# Binder design against a DUF402 domain-containing protein

The target was a DUF402 domain-containing protein from the Terrabacteria group.

Target sequence: MSEPMLYRRRFIPEELIHLKDDIILVLEPDLIITTWNTLHPRKDIARGISAFYLDKGFKVSKVFNKENQIVYWYCDIIQVKKDDEKNTVIIEDLLIDLILYEDGGLRIIDLDELADALDRKLISQEEATYALKTVNSLLQIIYSGHFYTLQEPINQAELL

Starting minibinder sequence: MDETSEELIDRLREKLQKIIRNSDGKDDREAQQEIVSAALDIMDRSGDDEVIARMLRVVAEFLREMQENQKQ

The predicted pose of the binder on its target:
Amino acid sequence: MSEPMLYRRRFIPEELIHLKDDIILVLEPDLIITTWNTLHPRKDIARGISAFYLDKGFKVSKVFNKENQIVYWYCDIIQVKKDDEKNTVIIEDLLIDLILYEDGGLRIIDLDELADALDRKLISQEEATYALKTVNSLLQIIYSGHFYTLQEPINQAELL
Amino acid sequence: MDETSEELIDRLREKLQKIIRNSDGKDDREAQQEIVSAALDIMDRSGDDEVIARMLRVVAEFLREMQENQKQ
């Protein structure tokens, strides 16, 4: 199986970007793990390792600063579109993010961006509902104490 | 089935206020899940994108308020 072309679609601002510089560490039918670097860190964020849980609808990222210290774990709610003929995977960012801090703090952010996208007809009502249902599913994993099961594949891939 | 958009928004606010009042600061993660779940239950009662967008903004407001209180 050859490596797919990975794209990220955002709705606000509207863009479609080929993730050509991201390095695929793990490639499985329902799991892609990548490592990436940022050239222009905004909050001393320098790099990360991201797991795309394609069957669960979210991406989990272990995020590091310039001193190689973990800043937080960042979760994006995503929608996945596959085109097998073109060997392409498009990751659509559905605007809601969750941040888990090392001290146990949890923040859910950007629901007002989801509302804006719905008002502007950039997403459907069904997509907004899907995004919230997926957030709820992720929260259940976190609340039940099972977030570590999402972290383990990332930590193992980091050792590669 | 004659619930107006304002009645839906008011019912959502009332439910979220109750969740926050009943929450323990140590259980804020559970309360955040309850807020999201309550929003889902009420969103299914409207087919109007504008009303749903208003609901999402109400939910965002309550989550932000709860998260700000966690810092104290």

All structures here were predicted and every outcome rests on a computed interface score, with nothing confirmed by experiment.

## 1. Binder position 68

The first variant changed E to Q at position 68, a helix 3 residue with no lasting target contact. It was level with the starting design by the score, so that design remained the reference. Q68 also stayed clear of the target, which probably explains why removing the charge mattered little.

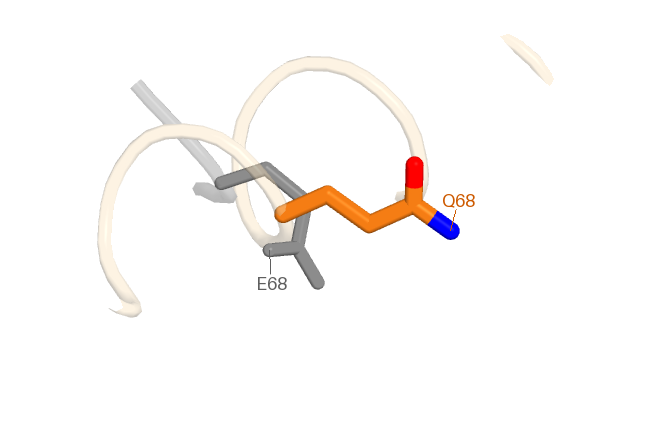
E to Q at position 68, with no target residue near enough to draw; close-ups show the old side chain in gray, the new in orange and target residues in blue. Throughout, dashed lines are the polar contacts of just the one model drawn; some don't hold up in repeat predictions, and the text doesn't count them.

## 2. Binder positions 49, 56 and 67

Three changes came together in helix 3: D to H at position 49, L to M at position 56 and Q to L at position 67. D49 had touched target L118 and formed a salt bridge with K121, while L56 lay against target L114, A115 and L132. Q67 had met target R107 and hydrogen-bonded to the I108 backbone.

By the score, the variant was inferior, and it was dropped. M56 additionally reached target L111 and A128, and H49 gained contact with Q125, but the K121 salt bridge and the I108 hydrogen bond disappeared. Those losses may have outweighed the extra packing, though no change was tested alone.

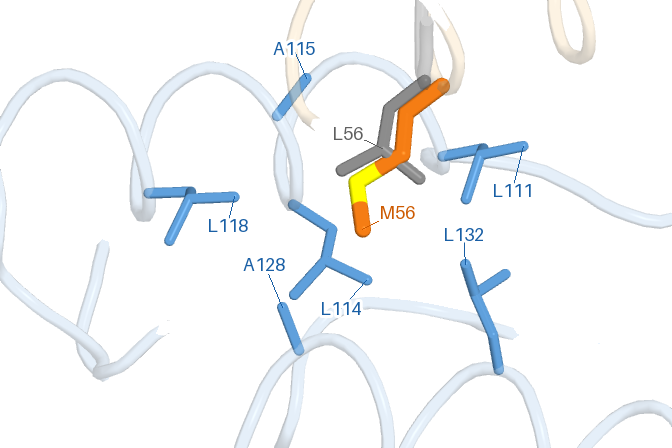
L to M at position 56, with target L111, L114, A115, L118, A128 and L132.

## 3. Binder position 67

This variant changed only Q to E at position 67, where the glutamine rested against target R107 and bonded to the I108 backbone. It was far superior by the score and became the reference. E67 gave up the backbone bond but formed a salt bridge with R107, and helix 2 contacts around target Y143 rearranged. A negative charge beside the arginine was the likely benefit, although the bridge did not persist in every later model.

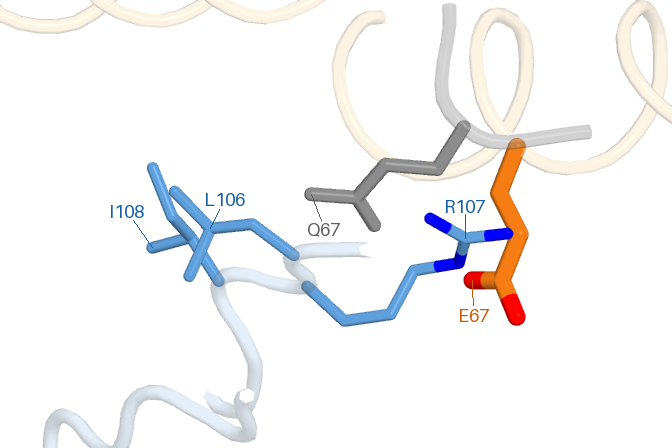
Q to E at position 67, with target L106, R107 and I108.

## 4. Binder position 52

The change was I to Q at position 52, in helix 3, where the isoleucine sat against target L118 and Q125. The score rated this variant far inferior, and I52 stayed. Q52 kept contact with Q125 but lost L118. A polar amide was probably a poor substitute for hydrocarbon beside that leucine.

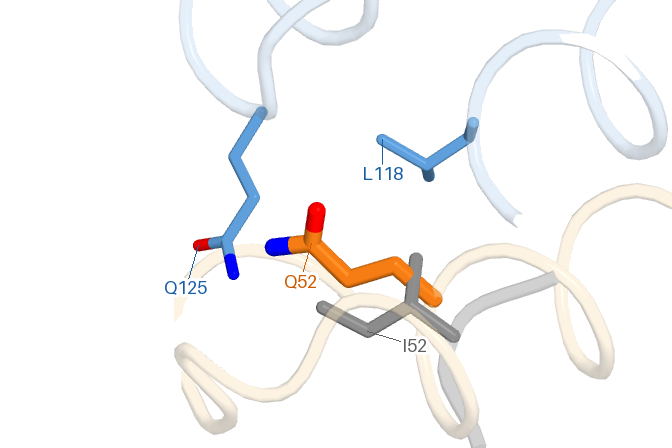
I to Q at position 52, with target L118 and Q125.

## 5. Binder position 32

In helix 2, the variant changed Q to S at position 32. The glutamine had touched target I108 and hydrogen-bonded to Y143 and the L106 backbone. The result was inferior by the score and was not kept. S32 only grazed target L106, I108 and L139, suggesting that serine was too short to cover this nonpolar patch.

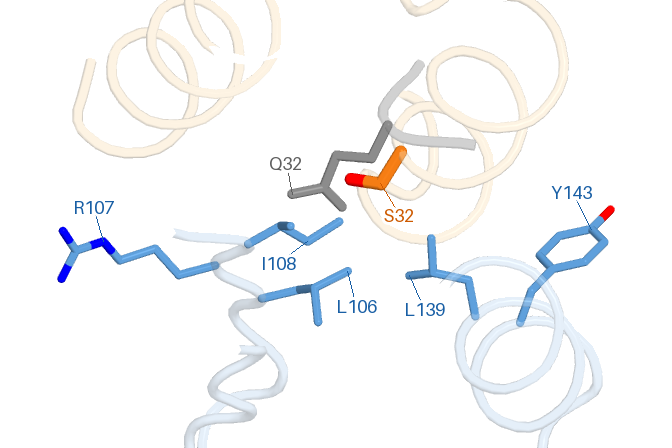
Q to S at position 32, with target L106, R107, I108, L139 and Y143.

## 6. Binder positions 29, 56 and 63

This variant combined R to A at position 29, L to I at position 56 and L to V at position 63. In the reference, R29 in helix 2 touched target Y143, while L56 and L63 in helix 3 touched target A115 and I108, respectively.

The combination proved superior by the score, and all three changes entered the reference. A29 nestled against target I142 and Y143, I56 met L111, L114, A115 and L132, and V63 met L111. Binder D27 and E30 also gained contact with Y143. More compact side chains may have let both helices seat better, but this variant could not apportion the credit.

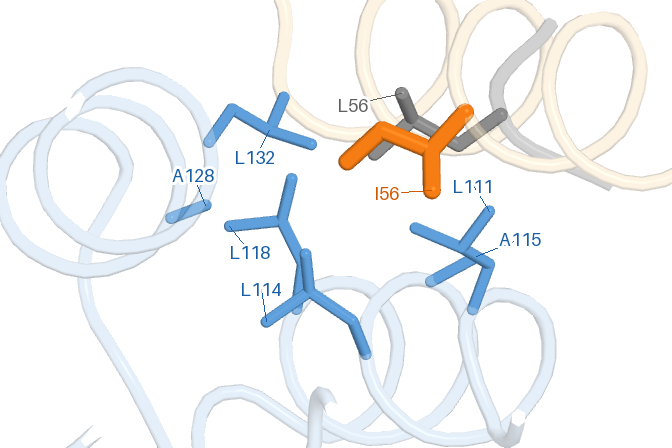
L to I at position 56, with target L111, L114, A115, L118, A128 and L132.

## 7. Binder positions 48, 56 and 67

The changes were D to N at position 48, I to A at position 56 and E to D at position 67. D48, in a loop, had only brushed target Q125. I56 had contacted target L111, L114, A115 and L132, and E67 lay against target R107 with a hydrogen bond to the I108 backbone.

Far inferior by the score, the variant was discarded. N48 had no stable contact, A56 retained only A115, and D67 scarcely reached R107. Shortening the side chains at 56 and 67 plausibly cost both hydrophobic packing and polar reach, though their separate effects were unknown.

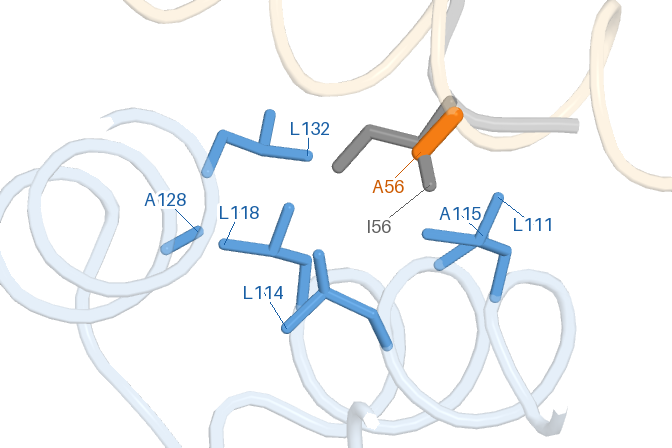
I to A at position 56, with target L111, L114, A115, L118, A128 and L132.

## 8. Binder position 33

Next came Q to W at position 33, in helix 2. The glutamine had touched target N136 and L139, hydrogen-bonding to Q140 and the N136 backbone. The score barely distinguished the variant from the reference, which was retained. W33 bonded to N136 and lay against L139, Q140 and Y143, but the binder shifted, and its D27 and A29 lost Y143. The ring's gains may have been offset by that displacement.

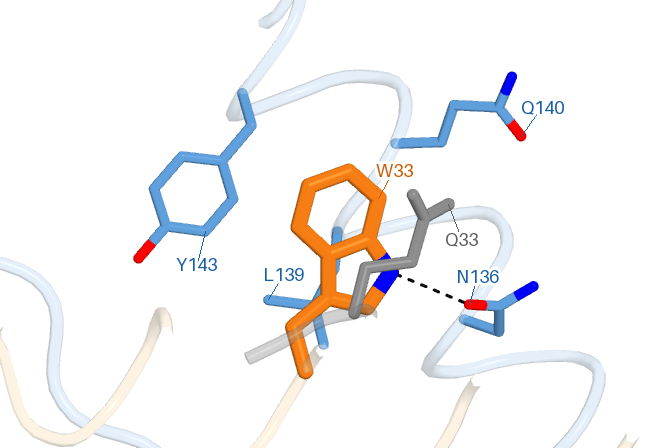
Q to W at position 33, with target N136, L139, Q140 and Y143.

## 9. Binder position 40

The variant changed L to I at position 40, a helix 2 site facing target L132 and K133. It was comparable by the score, and L40 stayed. I40 kept both contacts and added target N136, while binder Q33 and S37 lost their hydrogen bonds to the target. The two isomers apparently covered this surface about equally well.

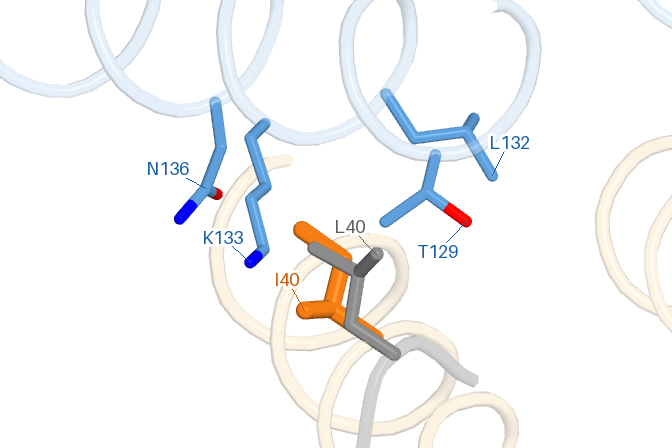
L to I at position 40, with target T129, L132, K133 and N136.

## 10. Binder position 32

The change was Q to L at position 32, where the glutamine now rested on target I108 and L139. The score was essentially unchanged, so the reference stood. L32 preserved both contacts and added target L106. Together with the serine result, this suggested that reaching the nonpolar patch mattered more than carrying an amide.

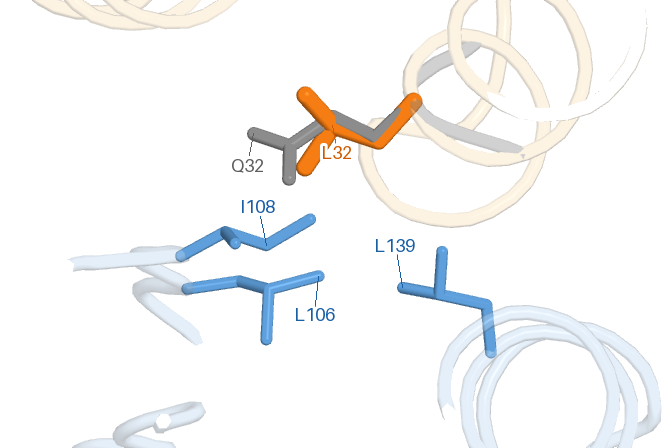
Q to L at position 32, with target L106, I108 and L139.

## 11. Binder positions 29, 57 and 64

This variant made three changes: A to V at position 29, R to Q at position 57 and R to K at position 64. A29 had touched target I142 and Y143. In helix 3, R57 had contacted target A115 and formed salt bridges with D116 and D119, while R64 paired with target D112.

It came out far inferior by the score and was set aside. V29 added target L106 and L139, Q57 touched A115 and bonded to the D112 backbone, and K64 made only marginal contact with D112. Losing the salt bridges to this acidic stretch was a likely cause, but the bulkier valine could also have contributed.

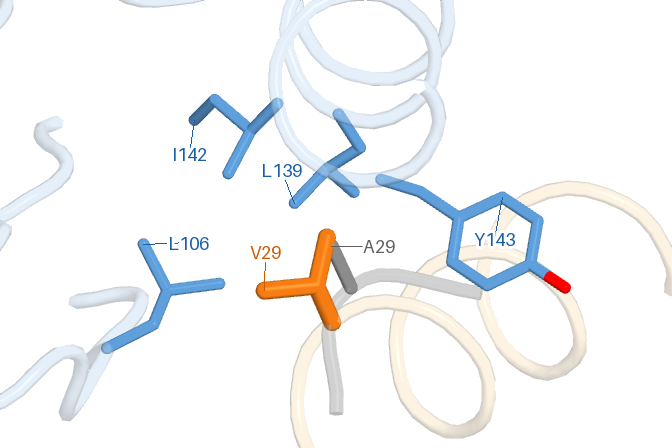
A to V at position 29, with target L106, L139, I142 and Y143.

## 12. Binder position 71

Near the binder's C terminus, the variant changed K to Q at position 71. The lysine had no persistent contact, although it had been near target R107 in the starting design. By the score the two were equivalent, and K71 remained. Q71 made no regular contact either, so any charge repulsion it relieved was probably minor.

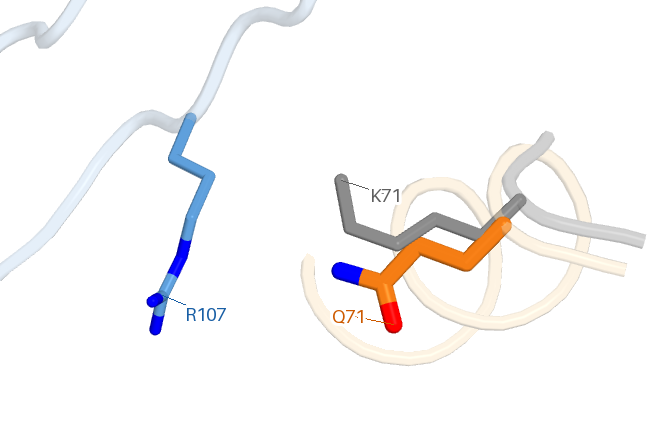
K to Q at position 71, with target R107.

## 13. Binder position 29

The change was A to R at position 29, restoring the original residue where alanine met target I142 and Y143. This variant was far inferior by the score, and A29 was kept. R29 touched target L106 and I142 but not Y143, which binder D27 also lost. A long, charged side chain seemed to fit this largely nonpolar corner poorly, implying that alanine had contributed to the gain in variant 6.

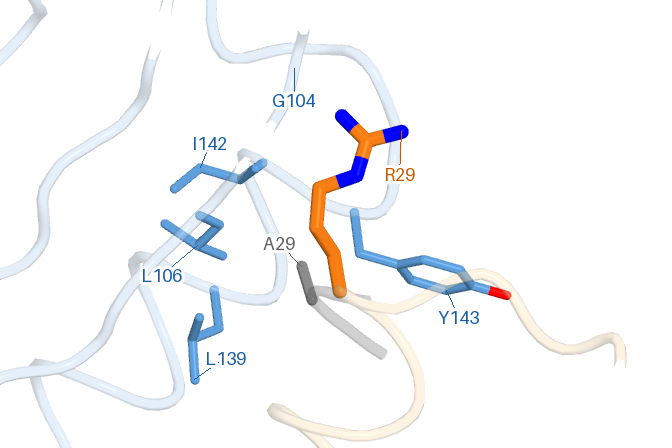
A to R at position 29, with target G104, L106, L139, I142 and Y143.

## 14. Binder position 52

This variant changed I to M at position 52, beside target L118 and Q125. It roughly matched the reference by the score and was not adopted. M52 held both contacts. Methionine resembles glutamine in length but is nonpolar, so their different outcomes pointed to a need for hydrophobic character here.

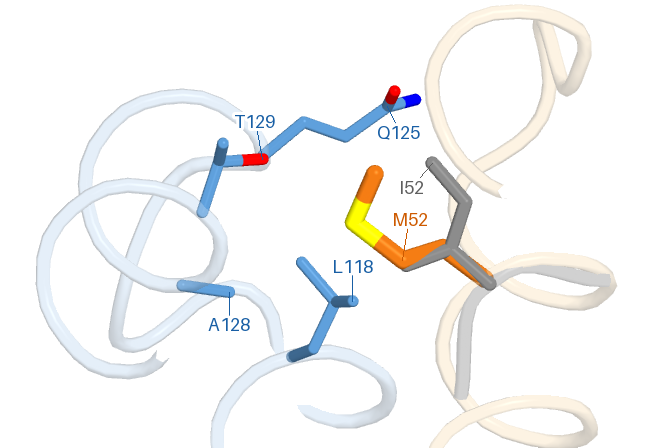
I to M at position 52, with target L118, Q125, A128 and T129.

## 15. Binder position 27

In the loop before helix 2, the change was D to L at position 27. The aspartate had lain against target Y143. The score placed the variant far inferior to the reference, and D27 stayed. L27 had no consistent target contact, and binder Q33 lost its hold on target N136. Aspartate often stabilizes turns and helix starts, so local shape may have suffered, but the contacts did not establish this.

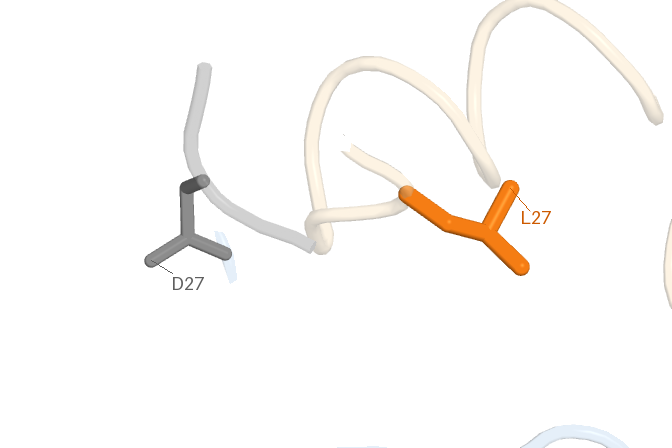
D to L at position 27, with the old binder laid onto the new pose and no target residue near enough to draw.

## 16. Binder position 40

The variant changed L to M at position 40, where leucine touched target L132 and K133. It was inferior by the score and was not carried forward. M40 touched the same two residues, so the contacts offered no explanation. Since isoleucine had been tolerated, a branched side chain may have suited the site better than a flexible one.

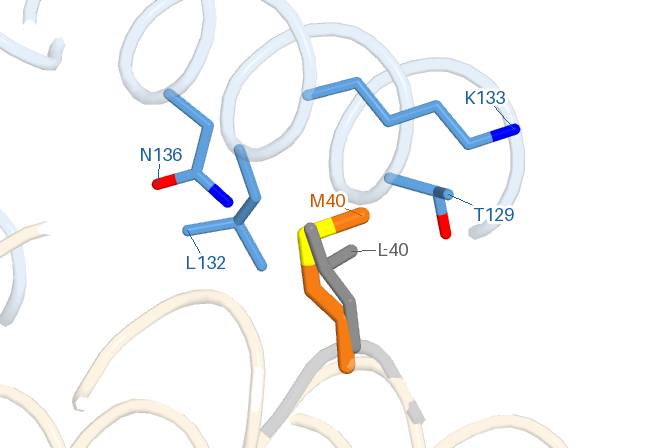
L to M at position 40, with target T129, L132, K133 and N136.

## 17. Binder position 36

In the middle of helix 2, the change was V to F at position 36. The valine had contacted target L132 and N136. Superior by the score, this variant became the reference. F36 kept both contacts and extended to target I108, L111, V135 and L139. The ring probably filled hydrophobic space that valine had left open, outweighing the loss of nearby hydrogen bonds such as that between binder S37 and target N136.

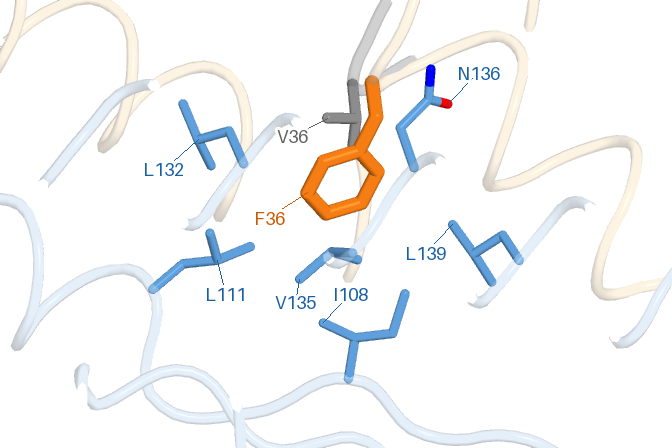
V to F at position 36, with target I108, L111, L132, V135, N136 and L139.

## 18. Binder position 33

This variant changed Q to S at position 33, where glutamine hydrogen-bonded to target N136 and touched L139 and Q140. The score showed no appreciable difference, and Q33 remained. S33 kept the N136 bond and the L139 contact, and binder S37 regained its bond to N136. Glutamine, tryptophan and serine all bonded to N136, which may explain the tolerance for such different sizes.

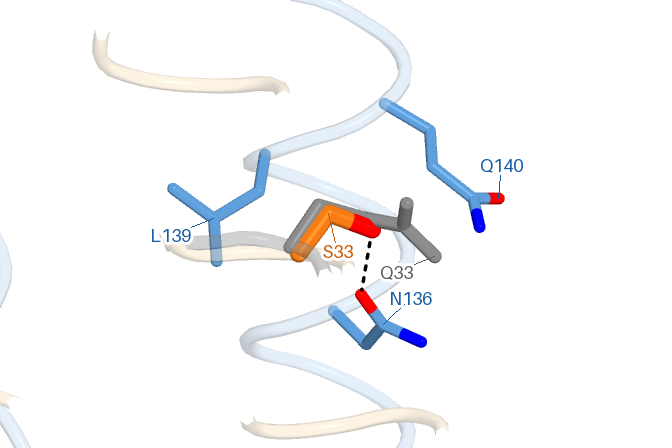
Q to S at position 33, with target N136, L139 and Q140.

## The final design

Variant 17 was the best overall, far superior to the start by the score and with a confidently predicted interface. It carried R to A at position 29, V to F at position 36, L to I at position 56, L to V at position 63 and Q to E at position 67.

Final sequence: MDETSEELIDRLREKLQKIIRNSDGKDDAEAQQEIFSAALDIMDRSGDDEVIARMIRVVAEFVREMEENQKQ

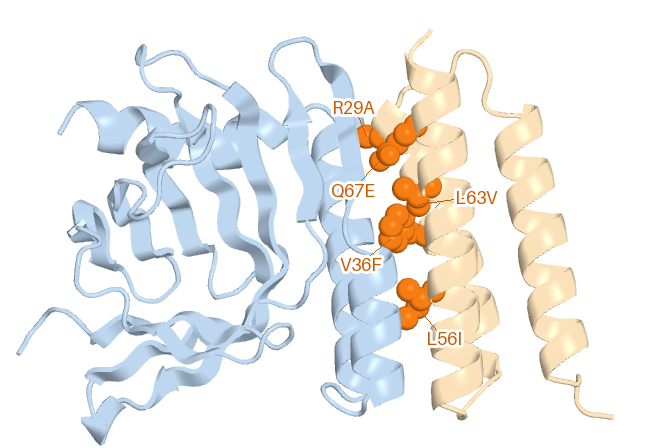
The final complex, with the target in pale blue, the binder in pale orange and side chains that differ from the start as orange spheres.

## What the predictions favored

The predictions favored a hydrophobic center contributed by binder helices 2 and 3. Position 36 suited an aromatic ring reaching target I108, L111, L132, V135 and L139. Position 52 needed a nonpolar side chain against target L118, and position 40 did best with leucine or isoleucine against target L132 and K133. I56 and V63 added packing around target L111, though neither was tested alone.

At the edges, the models preferred glutamate at position 67 beside target R107, a small residue at 29 against target I142 and Y143, and the original aspartate at 27. Position 32 needed enough length to reach target I108. Binder D49, R57 and R64 paired with target K121, D116/D119 and D112, respectively, and appeared worth preserving, on evidence from combined changes only. Positions 33, 68 and 71 tolerated the changes tried.

The single changes to avoid were leucine at 27, arginine at 29, serine at 32, methionine at 40 and glutamine at 52. Shortening the side chains at 56 and 67, or replacing the arginines at 57 and 64, also looked risky for predicted binding.